# Fitting a helical minibinder to a surface of mixed chemistry

The site posed a mixed chemical problem: hydrophobic side chains on β-strands and a neighbouring loop lay among acids and bases, so a binder had to cover nonpolar surface without stranding charges. The target was a vacuolar import and degradation protein from Hamiltosporidium. All structures and binding outcomes here were computed predictions, not measurements.

Target sequence: MGMNYLSGIENGAFYEGEQMTPTGPFKIDMKVELIQLRQGFLCGVFRIYNLTKEHDLLITYFEGEIMGTYTNPFLPALTSEAEDDILHWNKFPEWELNYISEPESYDYEANNFLYIKIKERFLLPDPSIKNIPGASIEGLYYCRYSKQKDFFSGFYFYKNYTSNTSQHLKLQRTKKRTAEYYEFC

Starting 70-residue minibinder: NEFLDSLSPEERREYEKELDALFEVFLRIAEEYAKEQGYSADSKEVKEFYRKAYDFAKELAEARFLRRRR

A model of the two together, with the target as the first chain:
């Protein structure tokens, strides 16, 4: 990424923060394993700490779709309803809303923000497990990544549980402590 | 097999590149998981993930291509 904005998001990038639930925040971190901006794709893992009493750490594989690519418009396949997409994106400031109304024409290279819909696909190590007591990966994240701040913010929604009960996510770029094997540029 | 036969030569080349990239992702995830959990390479959990890494990459690469074709 090199047009008008410097981007820190890259293979191996590591972010830490928290996600707010009705019962309080939980610690979550994110490692980007692969990003392909032209294909509108990223994937990696979330690490979710102390979400349930039985699991000190839950690790999920996620995939993300990036707004404004030739090969990855916002597709109904990640959500069953296009109207829900608009409702969720509307939670970001209204100047960004104008770009969201025409997602296929959004110039992700010329703008500070990437808009990324993220789906957790499965838990590690058993991908057949989609839910455990007290936790679910059936929802979607609607995220905004700031190139200038190297920072994710967004909202997690669980299949229209209610459109007004979103869980705020905030993730800030950090270096991994034991990164000897996983050095990053 | 049916999926692969449905691809043009150019699509097949792109698919294979994506498959290779995803396969490497799942191998790295398996290695990181084992390190973080303190599992040996011989543990049932790690060996099963390594054995399935190609199948995971295949399923995701196919899903990405099918989504792009819509």

The binder met the site with helices 2 and 3. Each variant edited the baseline, the best binder so far, and was compared with it.

## Variant 1

Under p.Arg28Lys, p.Glu32Val and p.Glu36Asp, predicted binding was strongly disfavoured. The original helix 2 residues had formed salt bridges with target Glu33, Lys31 and Arg47, respectively. Shortening or neutralising them may have broken those pairings, but the variant could not be placed reliably.

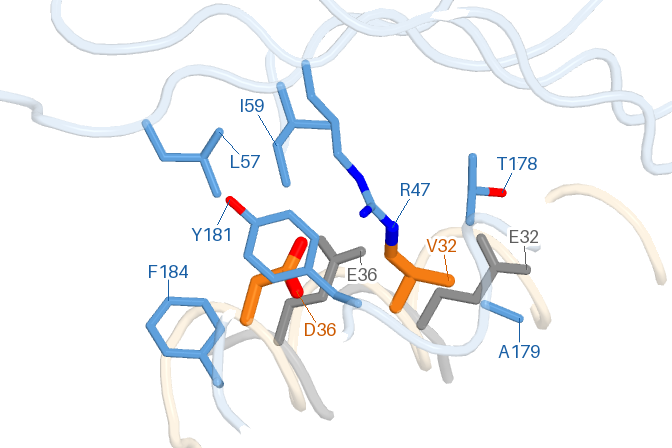
Edits p.Glu36Asp and p.Glu32Val, old side chains gray and new orange, with target residues including Arg47, Leu57 and Ile59 in blue. Dashes in these pictures mark polar contacts in a single prediction; the discussion ignores those that don't recur across predictions.

## Variant 2

For p.Ile29Leu, p.Leu60Phe and p.Arg64Asn, the computed verdict was a large loss. On helix 2, Leu29 kept target Glu33, Val45 and Tyr61 but lost Leu124. On helix 3, Phe60 still met target Glu63, while the shorter Asn64 gave up a hydrogen bond to target Gln36 and contact with Phe41. The binder also shifted, further obscuring each edit's share.

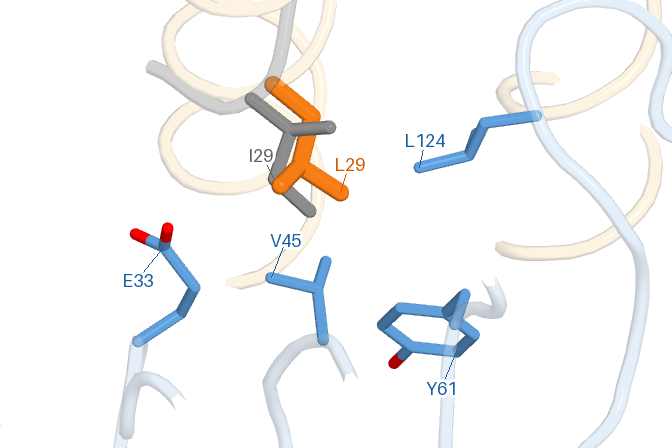
Edit p.Ile29Leu with target Glu33, Val45, Tyr61 and Leu124.

## Variant 3

Predicted affinity with p.Glu32Val, p.Glu36Trp and p.Leu60Met trailed the baseline's by far. No dependable binding geometry emerged. As in variant 1, both helix 2 glutamates had been replaced, suggesting that target Lys31 and Arg47 preferred well-placed acidic partners.

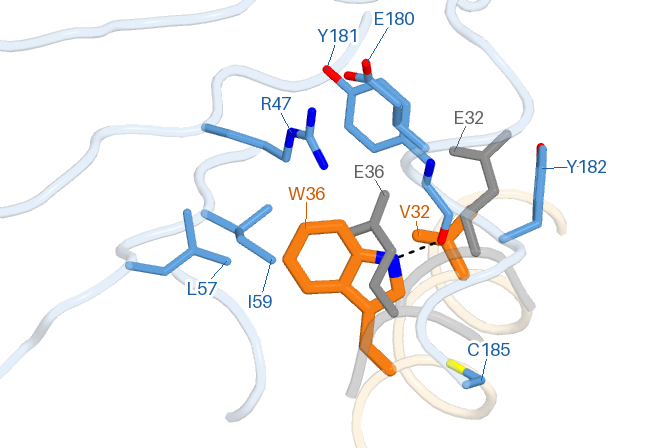
Edits p.Glu36Trp and p.Glu32Val with target Arg47, Leu57 and Ile59.

## Variant 4

My read on p.Tyr33Trp, p.Phe65Ile and p.Arg67Lys was a loss in predicted affinity. Helix 2's Tyr33 had rested against target Ile59, Leu124 and Pro125; the bulkier tryptophan retained only Pro125, perhaps fitting less snugly. Neither helix 3 replacement made lasting target contact.

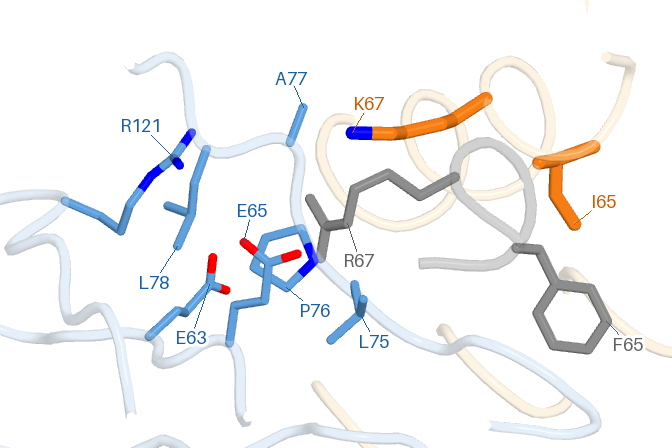
Edits p.Arg67Lys and p.Phe65Ile with target Glu63, Glu65 and Arg121.

## Variant 5

Together, p.Arg28Lys, p.Tyr33Arg and p.Leu60Asn were predicted to be highly detrimental. The binder's placement became uncertain, so new contacts could not be read. One plausible cost was putting a charge at binder position 33, which had faced a hydrophobic patch.

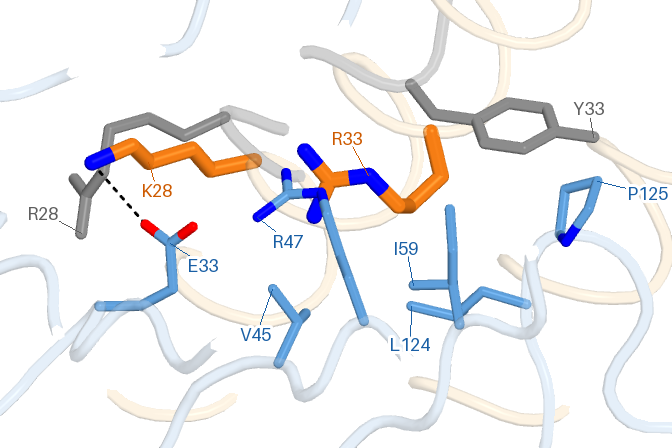
Edits p.Tyr33Arg and p.Arg28Lys with target Glu33, Ile59, Leu124 and Pro125.

## Variant 6

Under p.Ala21Val and p.Phe26Tyr, both on helix 2, modelled binding was disfavoured. Val21 firmed up a marginal contact with target Leu34. Tyr26 added a hydrogen bond to target Tyr61 but lost Phe122, and binder Glu32 no longer lay against target Lys31. Those losses may have outweighed the additions.

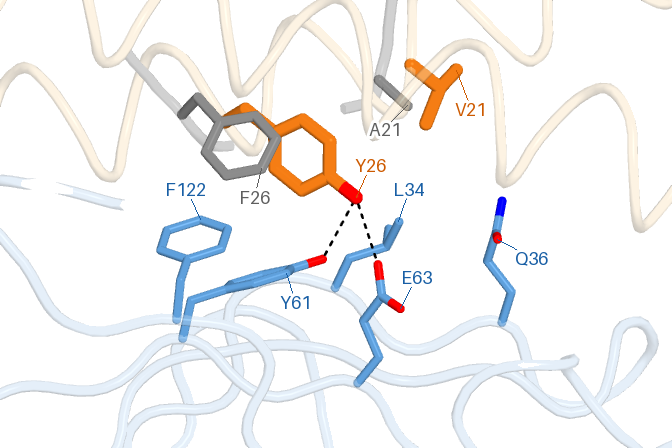
Edits p.Phe26Tyr and p.Ala21Val with target Leu34, Tyr61 and Phe122.

## Variant 7

The computed verdict on p.Ile29Ala and p.Glu31Val was a large loss. No trustworthy complex emerged. Binder Glu31 had lacked a steady partner, so the likelier cause was trimming Ile29, which had nestled among target Glu33, Val45, Tyr61 and Leu124. The starting design remained the baseline.

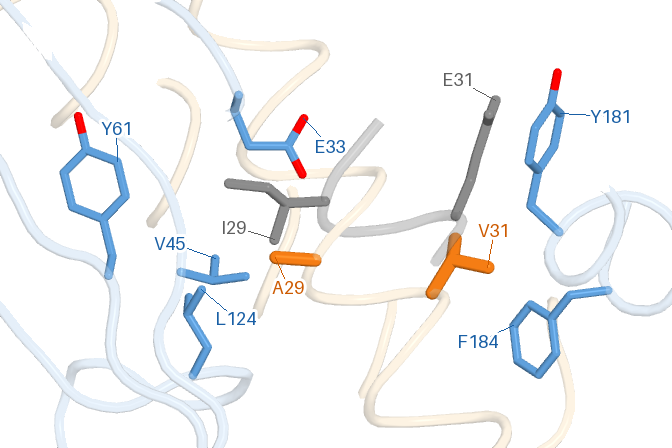
Edits p.Ile29Ala and p.Glu31Val with target Glu33, Val45, Tyr61 and Leu124.

## Variant 8

Predicted affinity with p.Glu59Asp and p.Ala63Arg exceeded the baseline's. Neither helix 3 position had engaged the target steadily, and Asp59 still did not. The long Arg63, however, formed a salt bridge with target Glu63. That pairing plausibly outweighed its proximity to positive target Arg121 and some lost packing at binder Leu22 and Val25, though it was not tested alone. Both edits were carried forward.

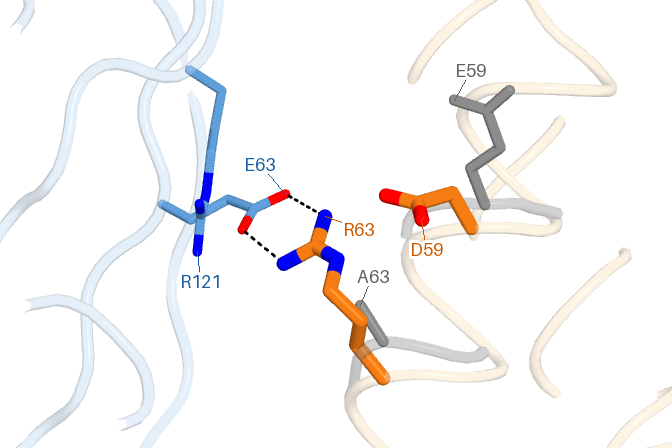
Edits p.Ala63Arg and p.Glu59Asp with target Glu63 and Arg121.

## Variant 9

I read p.Phe26Leu and p.Glu32Tyr as a large loss in predicted affinity. The smaller Leu26 reached target Tyr61 but no longer Phe122, and neutral Tyr32 surrendered the salt bridge to target Lys31. Binder Leu22 regained target Phe41, apparently too little compensation.

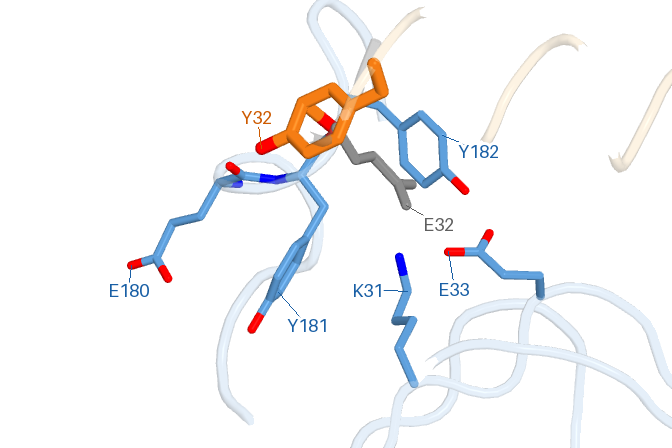
Edit p.Glu32Tyr with target Lys31 and Glu33.

## Variant 10

Edits p.Arg28Phe, p.Phe49Pro and p.Arg68Ser were expected to be very detrimental to binding. Arg28 had held target Glu33 by both side chain and backbone; phenylalanine only grazed it. Pro49 abandoned target Phe122 and Leu124 and, lacking a backbone hydrogen-bond donor, may have disturbed helix 3. Binder position 68 had no steady partner either way.

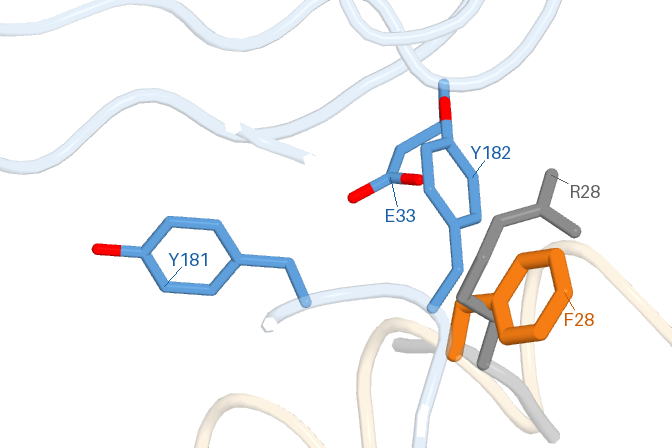
Edit p.Arg28Phe with target Glu33, Tyr181 and Tyr182.

## Variant 11

Under p.Tyr33Trp, p.Gln37Phe and p.Arg67Lys, predicted binding was favoured. On helix 2, Gln37 had merely brushed target Leu57 and Ile59; Phe37 covered both, plus Pro125. Trp33 kept target Leu124 and Pro125 but released Ile59, and binder Glu36 settled against target Leu57 and Ile59. Lys67 preserved the salt bridge to target Glu65 that arginine made in this baseline.

Trp33 and Lys67 had also featured in variant 4's loss, hinting that Phe37's hydrophobic coverage made the difference, but other positions differed too. All three edits were carried forward.

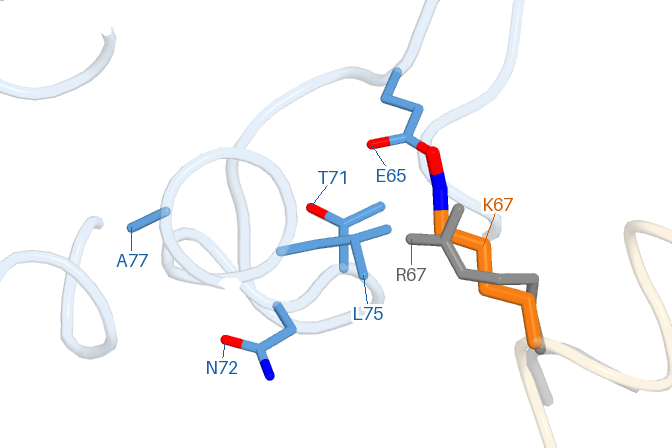
Edit p.Arg67Lys with target Glu65, Thr71 and Asn72.

## Variant 12

For p.Glu32Gln, p.Leu60Phe and p.Arg64His, the modelled verdict was a large loss. Uncharged Gln32 lost target Lys31, and Phe60 kept target Phe41 but not Glu63. Arg64 had hydrogen-bonded to target Gln36 and Gln39 while lying across Phe41; histidine only skimmed target Asn72. Lost charge and reach were plausible, inseparable causes.

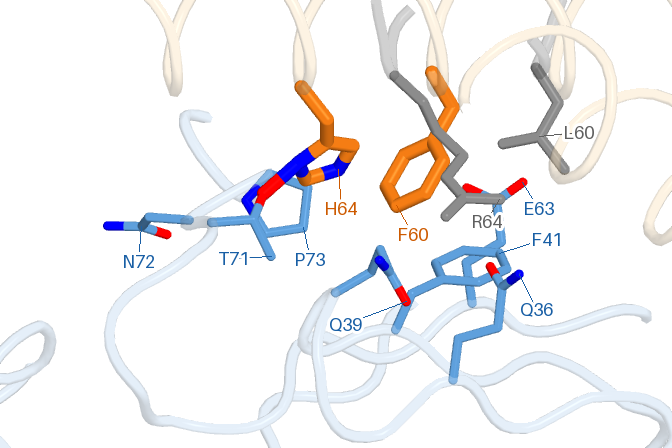
Edits p.Arg64His and p.Leu60Phe with target Gln36, Gln39, Phe41 and Glu63.

## Variant 13

Computed affinity with p.Leu22Val and p.Val25Ile trailed the baseline's. On helix 2, Ile25 extended beyond target Leu34 to Glu33 and Cys43, while Val22 lost faint contacts with target Leu34 and Phe41. Binder Leu60 also left target Glu63. These mixed changes did not clearly explain the result.

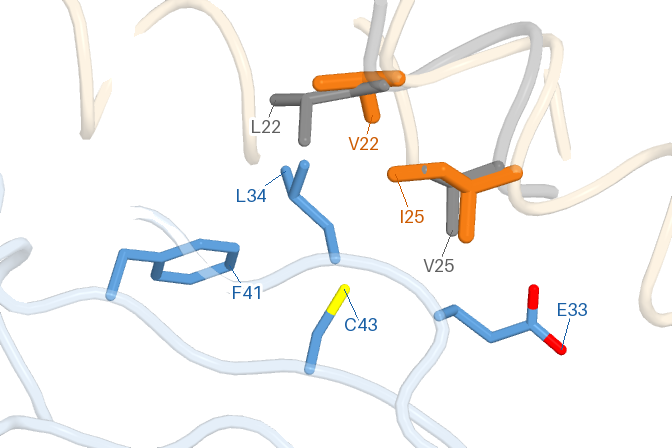
Edits p.Val25Ile and p.Leu22Val with target Glu33, Leu34, Phe41 and Cys43.

## Variant 14

My read on p.Phe49Ser, p.Leu60Lys and p.Arg63Trp was a steep fall in predicted affinity. Small, polar Ser49 lost target Leu124 and Pro127, and binder Phe56 also left that proline. Trp63 forfeited the salt bridge to target Glu63. Lys60 took it over, near target Arg121, but lost leucine's packing, suggesting that relocating the charge could not replace nonpolar contact.

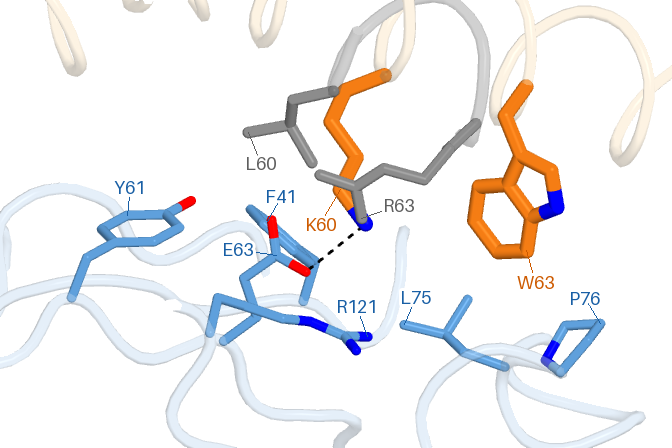
Edits p.Leu60Lys and p.Arg63Trp with target Phe41, Glu63 and Arg121.

## Variant 15

Edits p.Leu60Met and p.Arg68Pro were predicted to be strongly detrimental. Met60 exchanged target Phe41 for Arg121, while Pro68 lost a glancing contact with target Gln39 and may have distorted the end of helix 3. The binder moved, separating its Glu36 from target Ile59 and its Phe37 from target Pro125.

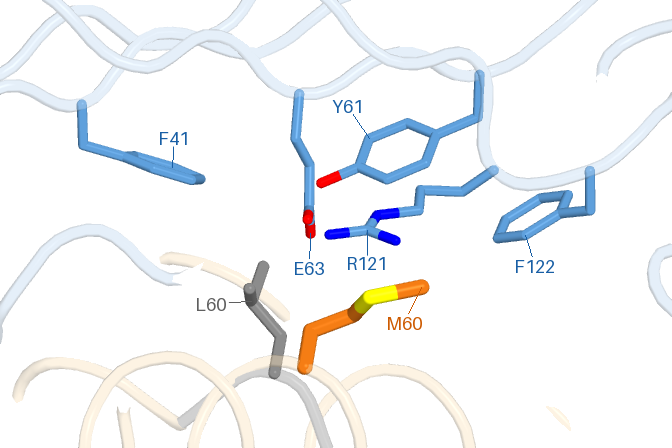
Edit p.Leu60Met with target Phe41, Glu63 and Arg121.

## Variant 16

Under p.Glu36Gly and p.Arg63Gln, modelled binding was heavily disfavoured. Salt bridges to target Arg47 and Glu63 vanished, along with the glutamate's packing against target Leu57 and Ile59. Neither neutral replacement found a steady partner, and glycine may also have loosened helix 2.

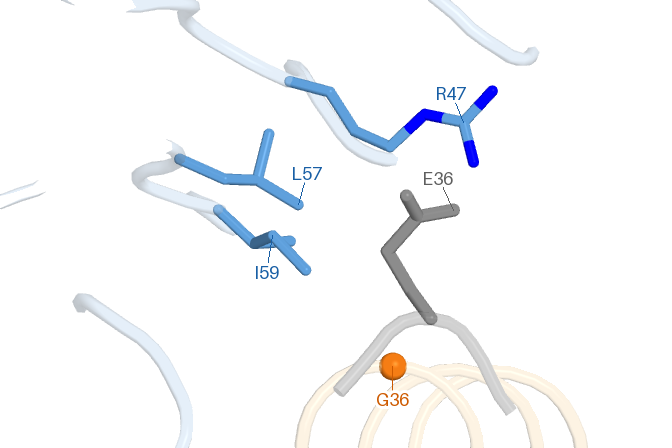
Edit p.Glu36Gly with target Arg47, Leu57 and Ile59.

## The final design and the site's preferences

Variant 11 was best overall, with predicted binding far better than the start's. It carried p.Tyr33Trp, p.Gln37Phe, p.Glu59Asp, p.Ala63Arg and p.Arg67Lys, and its interface was modelled with confidence.

Final sequence: NEFLDSLSPEERREYEKELDALFEVFLRIAEEWAKEFGYSADSKEVKEFYRKAYDFAKDLAERRFLKRRR

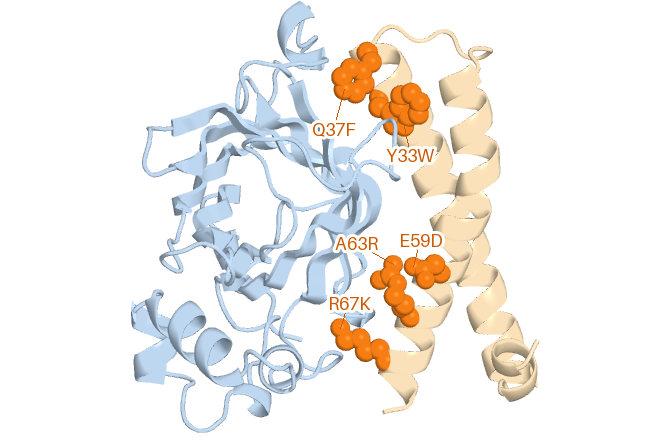
The final complex, target pale blue and binder pale orange, with side chains that differ from the start as orange spheres.

Because edits always came in groups, preferences at single positions remained inferences. On helix 2, the predictions favoured long, complementary charges: binder Arg28, Glu32 and Glu36 opposite target Glu33, Lys31 and Arg47. Beside these, they favoured hydrophobic Phe26 and Ile29 against target Tyr61, and aromatic rings at binder positions 33 and 37 over target Leu57, Ile59, Leu124 and Pro125.

On helix 3, they favoured Phe49 and Phe56 against the target's Phe122 to Pro127 stretch, and Leu60 against target Phe41. Positive side chains at binder positions 63 and 67 suited target Glu63 and Glu65, while binder Arg64 had the length to hydrogen-bond with target Gln36 and Gln39.

The predictions argued against neutralising or shortening the paired charges, shrinking the hydrophobic anchors, replacing binder Leu60, or putting proline or glycine into either contacting helix.